Client: The target is chloroplast translation initiation factor IF-1 from Chlorophyceae: MNQLKKSFSPTEGKKDQNNLINDPQKNKQKKQKKLVDMEGLVTHNLSNGKFRLKLENGVEVIGHLSGKIRQNRIKIVVGDKVTVELSPYDLTKGRITYRHR

The starting nanobody, numbered sequentially along its chain, is: QVQLQESGGGLVQAGGSLRLSCAASGRTSSILFMGWFRQAPGKEREFVATVMRSGDFTVYADFVKGRFTLSRDNAKNMVYLQMNSLKPEDTAVYYCGALVSLTRAVAPSDYSYWGQGTQVTVSS

Folding the sequences together gives this model.
């Protein structure tokens, strides 16, 4: 097998396959695009759209209402089962995105 | 209180495949994520892939570029890393880690439990 260390010339620039993205600022902020959804039970209302949640694995997290939940005026109360969105880069804060039932 | 045991490492030629396995035992209900990290000589341990124990979300490092697939079997407390299209730069000790706190799933310093590691060597 031949050497190598020579890197190869055929540098085909990637085509601009991102035409679906119309906002370059969103591309620069994609560090947290790989978000994790978990289910949790609302255990406390902490006011100002924040809630303490107990996840199905028993760990507690603080969740805040998403803009979609606020826009649709969905009320979250103690005892609700919710979906919380977490970033693998910072699991200490969650975003409540869906109320079940 | 969590014990992790890796297996499946070995010597393989570039372009080849290996499948790593990690078995968790002990207080496995405390595990939030199980993941794979790797460490080449003289380098820091770096993130490869991790998967949530509950929920269906898997995270890969950018260098994986679709070559590796992480899967799990929660009933057996196992995770598997299928590594395809291996390159010499993938040569490292691969460690299985368990995250038990909601901190950072991609940061090796936040993982509390580790296996002994399994060597992967990719020859050109």
């Amino acid at each position: 097998m031949n050497q190598l260390k020579k890197s190869f010339s055929p540098t085909e620039g990637k085509k601009d396959q991102n035409n679906l993205i119309n906002d370059p600022q969103k591309n620069k902020q994609k560090k947290q695009k790989k978000l994790v959804d978990m289910e949790g039970l609302v255990t406390h209302n902490l006011s100002n759209g924040k809630f303490r949640l107990k996840l199905e694995n028993g760990v507690e997290v603080i969740g805040h209402l998403s803009g979609k939940i606020r826009q649709n005026r969905i009320k979250i109360v103690v005892g609700d089962k919710v979906t919380v969105e977490l970033s693998p880069y910072d699991l200490t804060k969650g975003r409540i995105t869906y109320r079940h039932r | 209180q969590v014990q992790l045991q890796e297996s499946g490492g070995g010597l393989v030629q570039a372009g080849g495949s290996l499948r790593l396995s990690c078995a968790a035992s002990g207080r496995t209900s405390s595990i939030l994520f199980m993941g794979w990290f790797r460490q080449a000589p003289g380098k820091e341990r770096e993130f490869v892939a991790t998967v949530m124990r509950s929920g269906d979300f898997t995270v890969y490092a950018d260098f994986v570029k679709g070559r590796f697939t992480l899967s799990r079997d929660n009933a057996k407390n196992m995770v598997y890393l299928q590594m395809n299209s291996l390159k010499p730069e993938d040569t490292a000790v691969y460690y299985c880690g368990a995250l038990v706190s909601l901190t950072r799933a991609v940061a090796p310093s936040d993982y509390s439990y580790w296996g002994q590691g399994t060597q992967v060597t990719v020859s050109s």

Consultant: All structures and binding effects here are computed, and none should be taken as an experimental measurement.

Client: Hypothetically, would R104N make this binder worse at binding the target or better?

Consultant: Neither, by prediction. In CDR3, R104 rests against target Y89. Asparagine keeps that contact and adds a hydrogen bond to Y89's backbone as the pose shifts, but brings no net benefit. We keep R104.

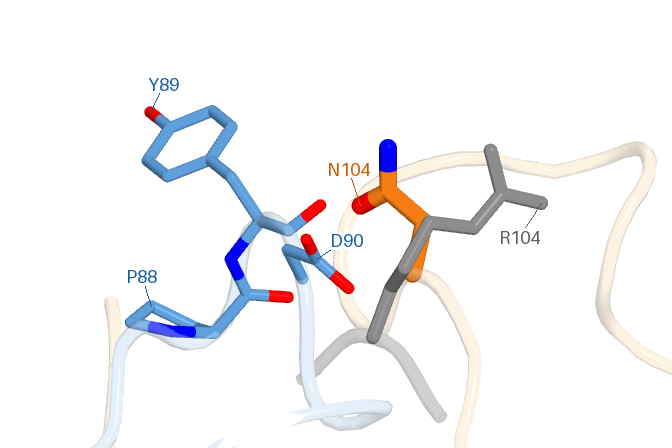
R104N near target P88, Y89 and D90, with the old side chain gray, the new one orange and target residues blue. These views use one predicted model apiece and draw its polar contacts as dashes; the discussion ignores those that don't recur across predictions.

Client: How does L102D alter the interaction?

Consultant: The predicted interaction is greatly diminished. L102, in CDR3, lies against target V59, V61 and L91, whereas the aspartate variant finds no reliable placement. Burying a charge among those hydrocarbon side chains is probably too costly, so leucine stays.

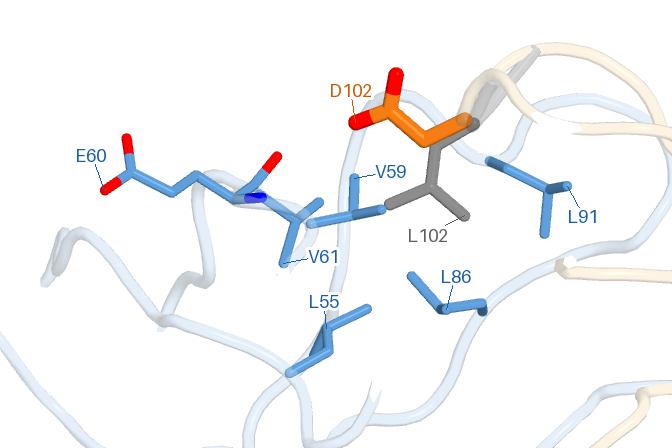
L102D, overlaid on the parent's pose, near target V59, V61 and L91.

Client: Does F57I reduce the binder's affinity?

Consultant: No, predicted affinity seems steady. F57 in CDR2 spreads across target K34, L35, V36 and P88; isoleucine, in a shifted pose, touches only V36. The contacts don't explain why that loss is tolerated. The parent sequence is unchanged.

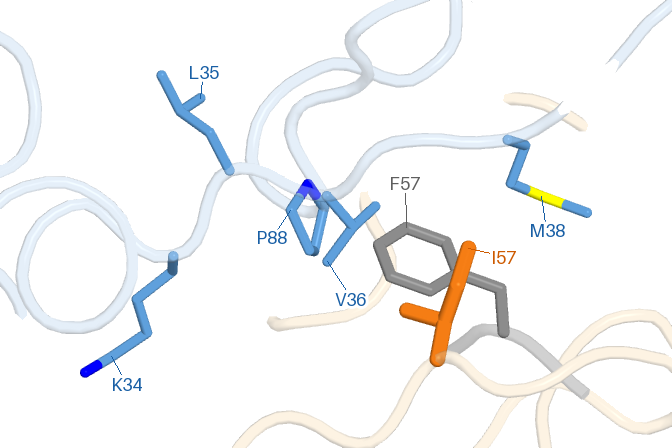
F57I near target K34, L35, V36 and P88.

Client: What is the expected outcome of L102F relative to the parent sequence?

Consultant: Likely improved. The pose adjusts, and phenylalanine keeps target V59 and L91, gives up V61 and reaches M38, L55 and L86. The larger ring seems to fill this hydrophobic patch more completely. L102F joins the parent sequence.

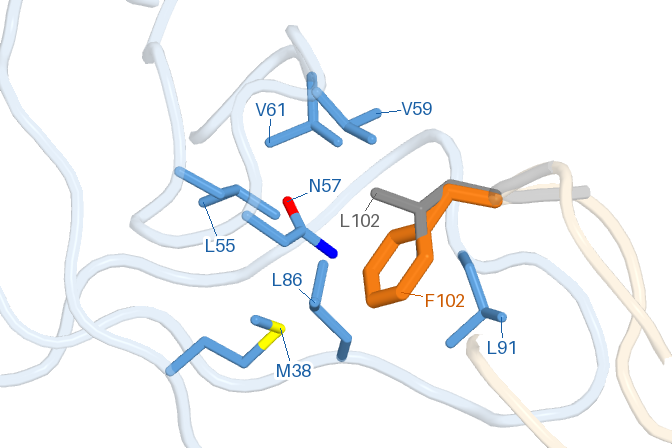
L102F near target M38, L55, V59, L86 and L91, with the old binder overlaid on the new pose.

Client: Would T103R make binding worse or better?

Consultant: Much worse, the predictions say. T103 in CDR3 forms a backbone-to-backbone hydrogen bond with target L91, and with arginine the complex can't be modelled with confidence. Arginine has the same backbone groups, so its bulk or charge may prevent that close approach. We keep threonine.

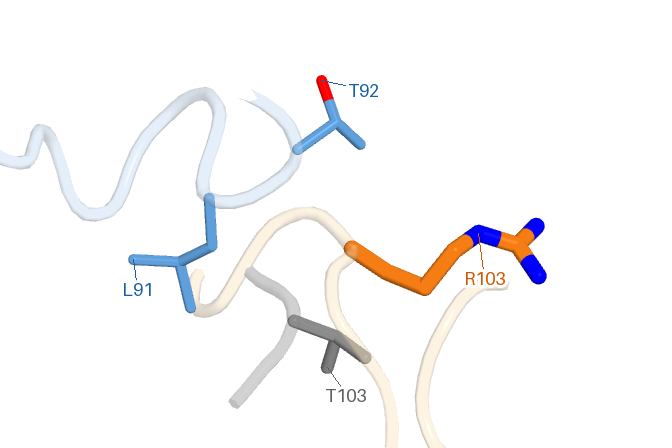
T103R near target L91 and T92.

Client: What does F102V do to the interaction?

Consultant: It diminishes the predicted interaction. The pose moves, and valine holds target V59 and L91 but loses M38, L55 and L86. It is hydrophobic, yet apparently too short to span the patch. F102 stays.

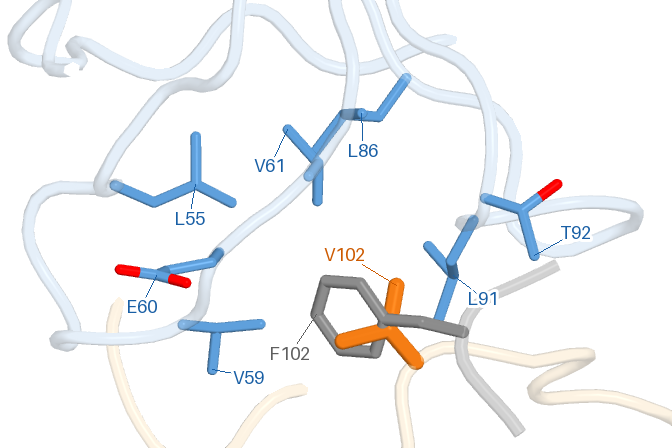
F102V near target L55, V59, L86 and L91.

Client: Does A105D lower affinity?

Consultant: Yes, predicted affinity drops sharply. A105 in CDR3 nestles against target P88, and their backbones share a hydrogen bond. Aspartate leaves no dependable binding arrangement, perhaps because so snug a spot has neither room nor a partner for a carboxylate. Alanine remains.

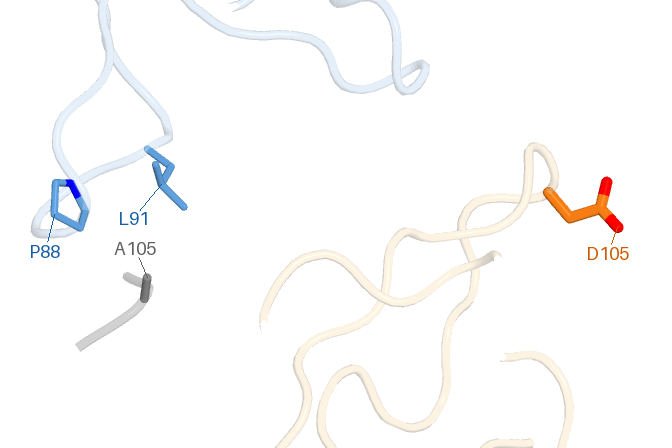
A105D, overlaid on the parent's pose, near target P88 and L91.

Client: How is F102S expected to compare with the parent sequence?

Consultant: Likely severely impaired. Where the ring covers target M38, L55, V59, L86 and L91, serine yields no trustworthy complex. It probably both leaves the patch unfilled and puts a polar group into oily surroundings. We keep F102.

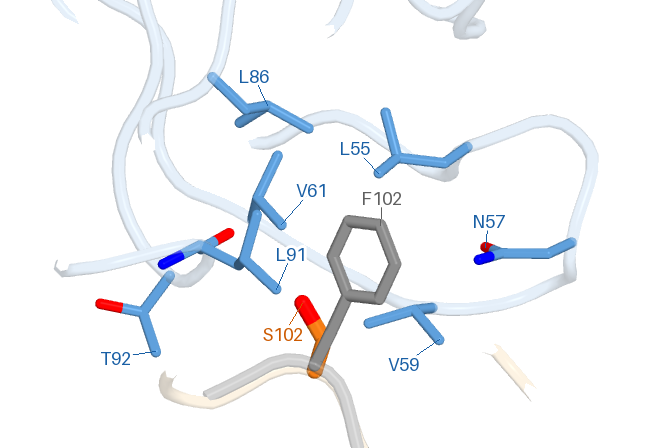
F102S, overlaid on the parent's pose, near target L55, V59, L86 and L91.

Client: Would L32F leave the binder worse at binding, or better?

Consultant: Far better, as modelled. L32 in CDR1 touches target N57 and V59 in the starting design, but has no consistent contact in the current parent sequence. Phenylalanine reaches target V59, plausibly extending the hydrophobic surface that F102 covers, though that contact alone hardly explains so large a gain. L32F is carried forward.

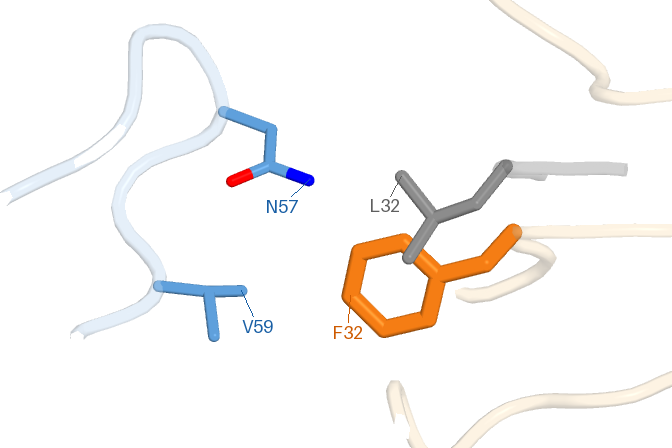
L32F near target N57 and V59.

Client: How does F33V change the interaction?

Consultant: The computed interaction is much diminished. F33 in CDR1 leans on target L91, while valine makes no lasting contact. Elsewhere, binder F57 loses target P88, and binder F102 trades target M38 for V61. This suggests the ring also helps position the other binding loops, and it stays.

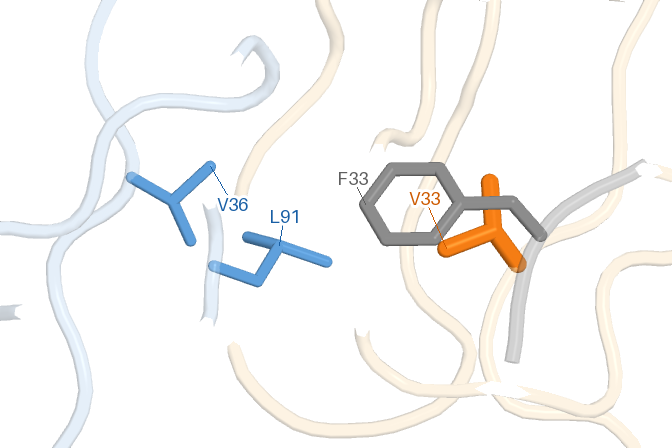
F33V near target V36 and L91.

Client: Does V106L reduce affinity?

Consultant: Yes, modelled affinity seems to decrease. At this CDR3 position, leucine touches target P88 and Y89 just as valine does, but the binder's own V59, in CDR2, loses its contact with P88. The longer side chain may disturb the fit around that proline. We keep valine.

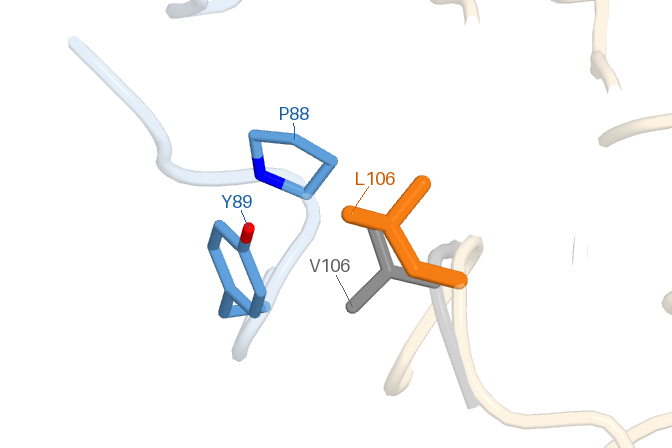
V106L near target P88 and Y89.

Client: What outcome is expected for R104Y against the parent sequence?

Consultant: Likely impaired. Tyrosine keeps arginine's contact with target Y89 and adds D90, so the contacts don't account for the decline. As with asparagine earlier, an extra contact here brings no advantage. R104 remains.

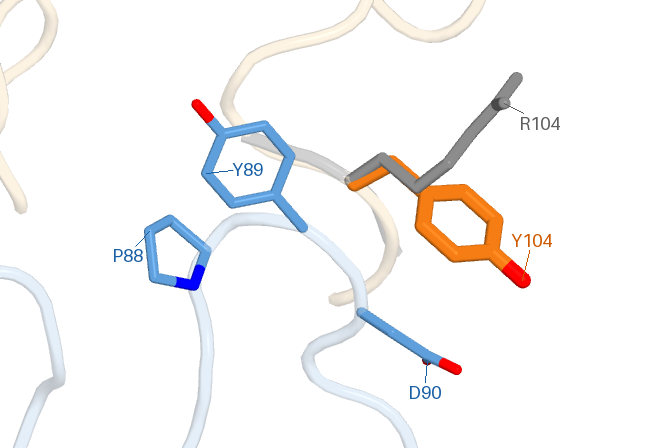
R104Y near target P88, Y89 and D90, with the old binder overlaid on the new pose.

Client: Would V106T make for worse or better binding?

Consultant: Far worse, by prediction. Valine sits against target P88 and Y89, but the threonine variant can't be placed reliably. The two are nearly the same shape, with a hydroxyl replacing a methyl, so this spot appears to need a nonpolar surface as well as the right size. V106 stays.

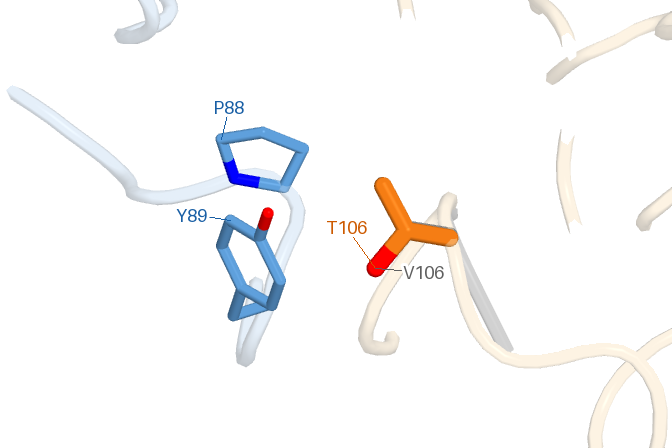
V106T, overlaid on the parent's pose, near target P88 and Y89.

Client: How does G55K affect the interaction?

Consultant: The predicted interaction is enhanced. G55 in CDR2 has no stable contact with the target. Lysine lies along target V36 and M38, hydrogen-bonds to the backbone of D37 and forms a salt bridge with E56. The pose shifts, and binder M52 lets go of target V36. Lysine likely suits this site because its hydrocarbon stem covers nonpolar residues while its charged tip finds polar partners. G55K enters the parent sequence.

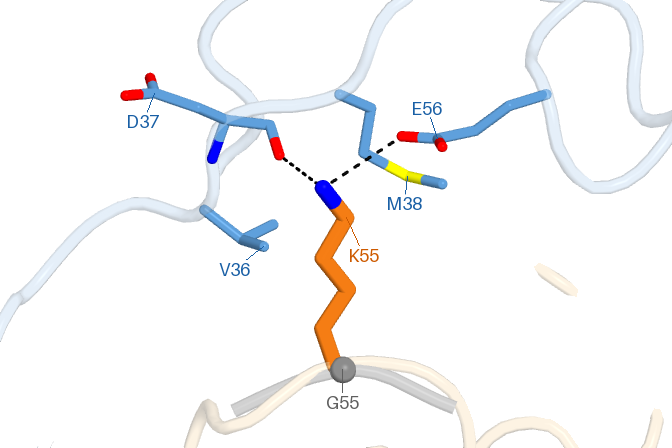
G55K near target V36, D37, M38 and E56, with the old binder overlaid on the new pose.

Client: Does F102A cost the binder affinity?

Consultant: Yes, computed affinity seems to fall. Alanine keeps target L91 but loses M38, L55, V59 and L86. In the shifted pose, binder F32 gains target L91 and binder M52 regains V36, while binder F57 loses target K33. Those gains apparently can't replace the ring, so F102 stays. The decline is milder than with serine, perhaps because alanine is nonpolar, although the parent sequence also differs between those rounds.

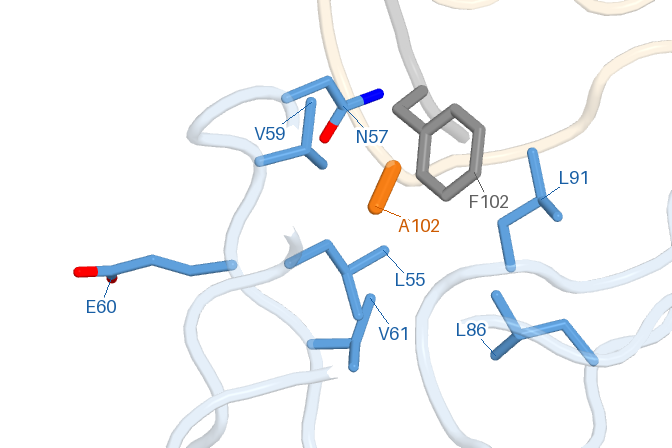
F102A near target L55, V59, L86 and L91.

Client: What is the expected result of T58D relative to the parent sequence?

Consultant: Likely comparable. T58 in CDR2 only grazes target K33, and aspartate makes no persistent contact as the pose shifts. The position seems peripheral, which would explain why a charge is tolerated. We keep T58.

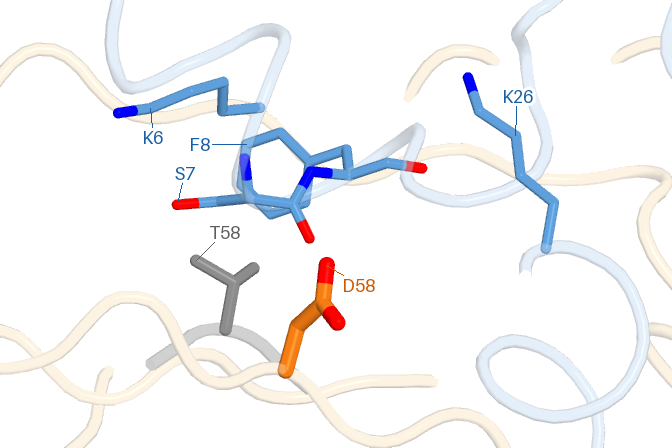
T58D with target K6, S7, F8 and K26.

Client: Which design comes out best overall?

Consultant: The one carrying L32F, G55K and L102F, which has a confidently modelled interface and is predicted to bind far better than the starting nanobody: QVQLQESGGGLVQAGGSLRLSCAASGRTSSIFFMGWFRQAPGKEREFVATVMRSKDFTVYADFVKGRFTLSRDNAKNMVYLQMNSLKPEDTAVYYCGALVSFTRAVAPSDYSYWGQGTQVTVSS

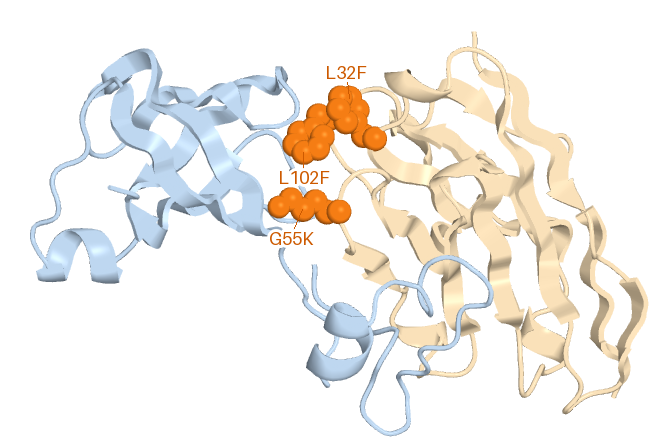
The whole final complex, with the target pale blue, the binder pale orange and the side chains changed by L32F, G55K and L102F as orange spheres.

Client: What does this target want from a binder?

Consultant: The predictions favor broad hydrophobic coverage of the patch formed by target M38, L55, V59, L86 and L91. Phenylalanine at binder position 102 covers it, with binder F32 against target V59 and binder F33 against L91. At 102, leucine, valine and alanine all fall short of phenylalanine, and serine and aspartate fare especially badly.

Along the target's P88 to L91 loop, the predictions favor compact side chains. Binder T103 and A105 make the backbone hydrogen bonds, and V106 supplies a closely fitted nonpolar contact. In CDR2, they favor lysine at binder position 55, where it can reach target E56 and the D37 backbone.

Binder positions 57 and 58 look more forgiving, accepting isoleucine and aspartate respectively without gain, and 104 accepts asparagine but not tyrosine. Binder V59, Y60 and D62 also meet the target's Q3 to K5 stretch in the final model, but no round tests their importance.

On the binder, the predictions argue against shrinking the rings at 33 or 102, placing polar groups at 102 or 106, lengthening 106 to leucine, and putting larger, charged side chains at 103 or 105.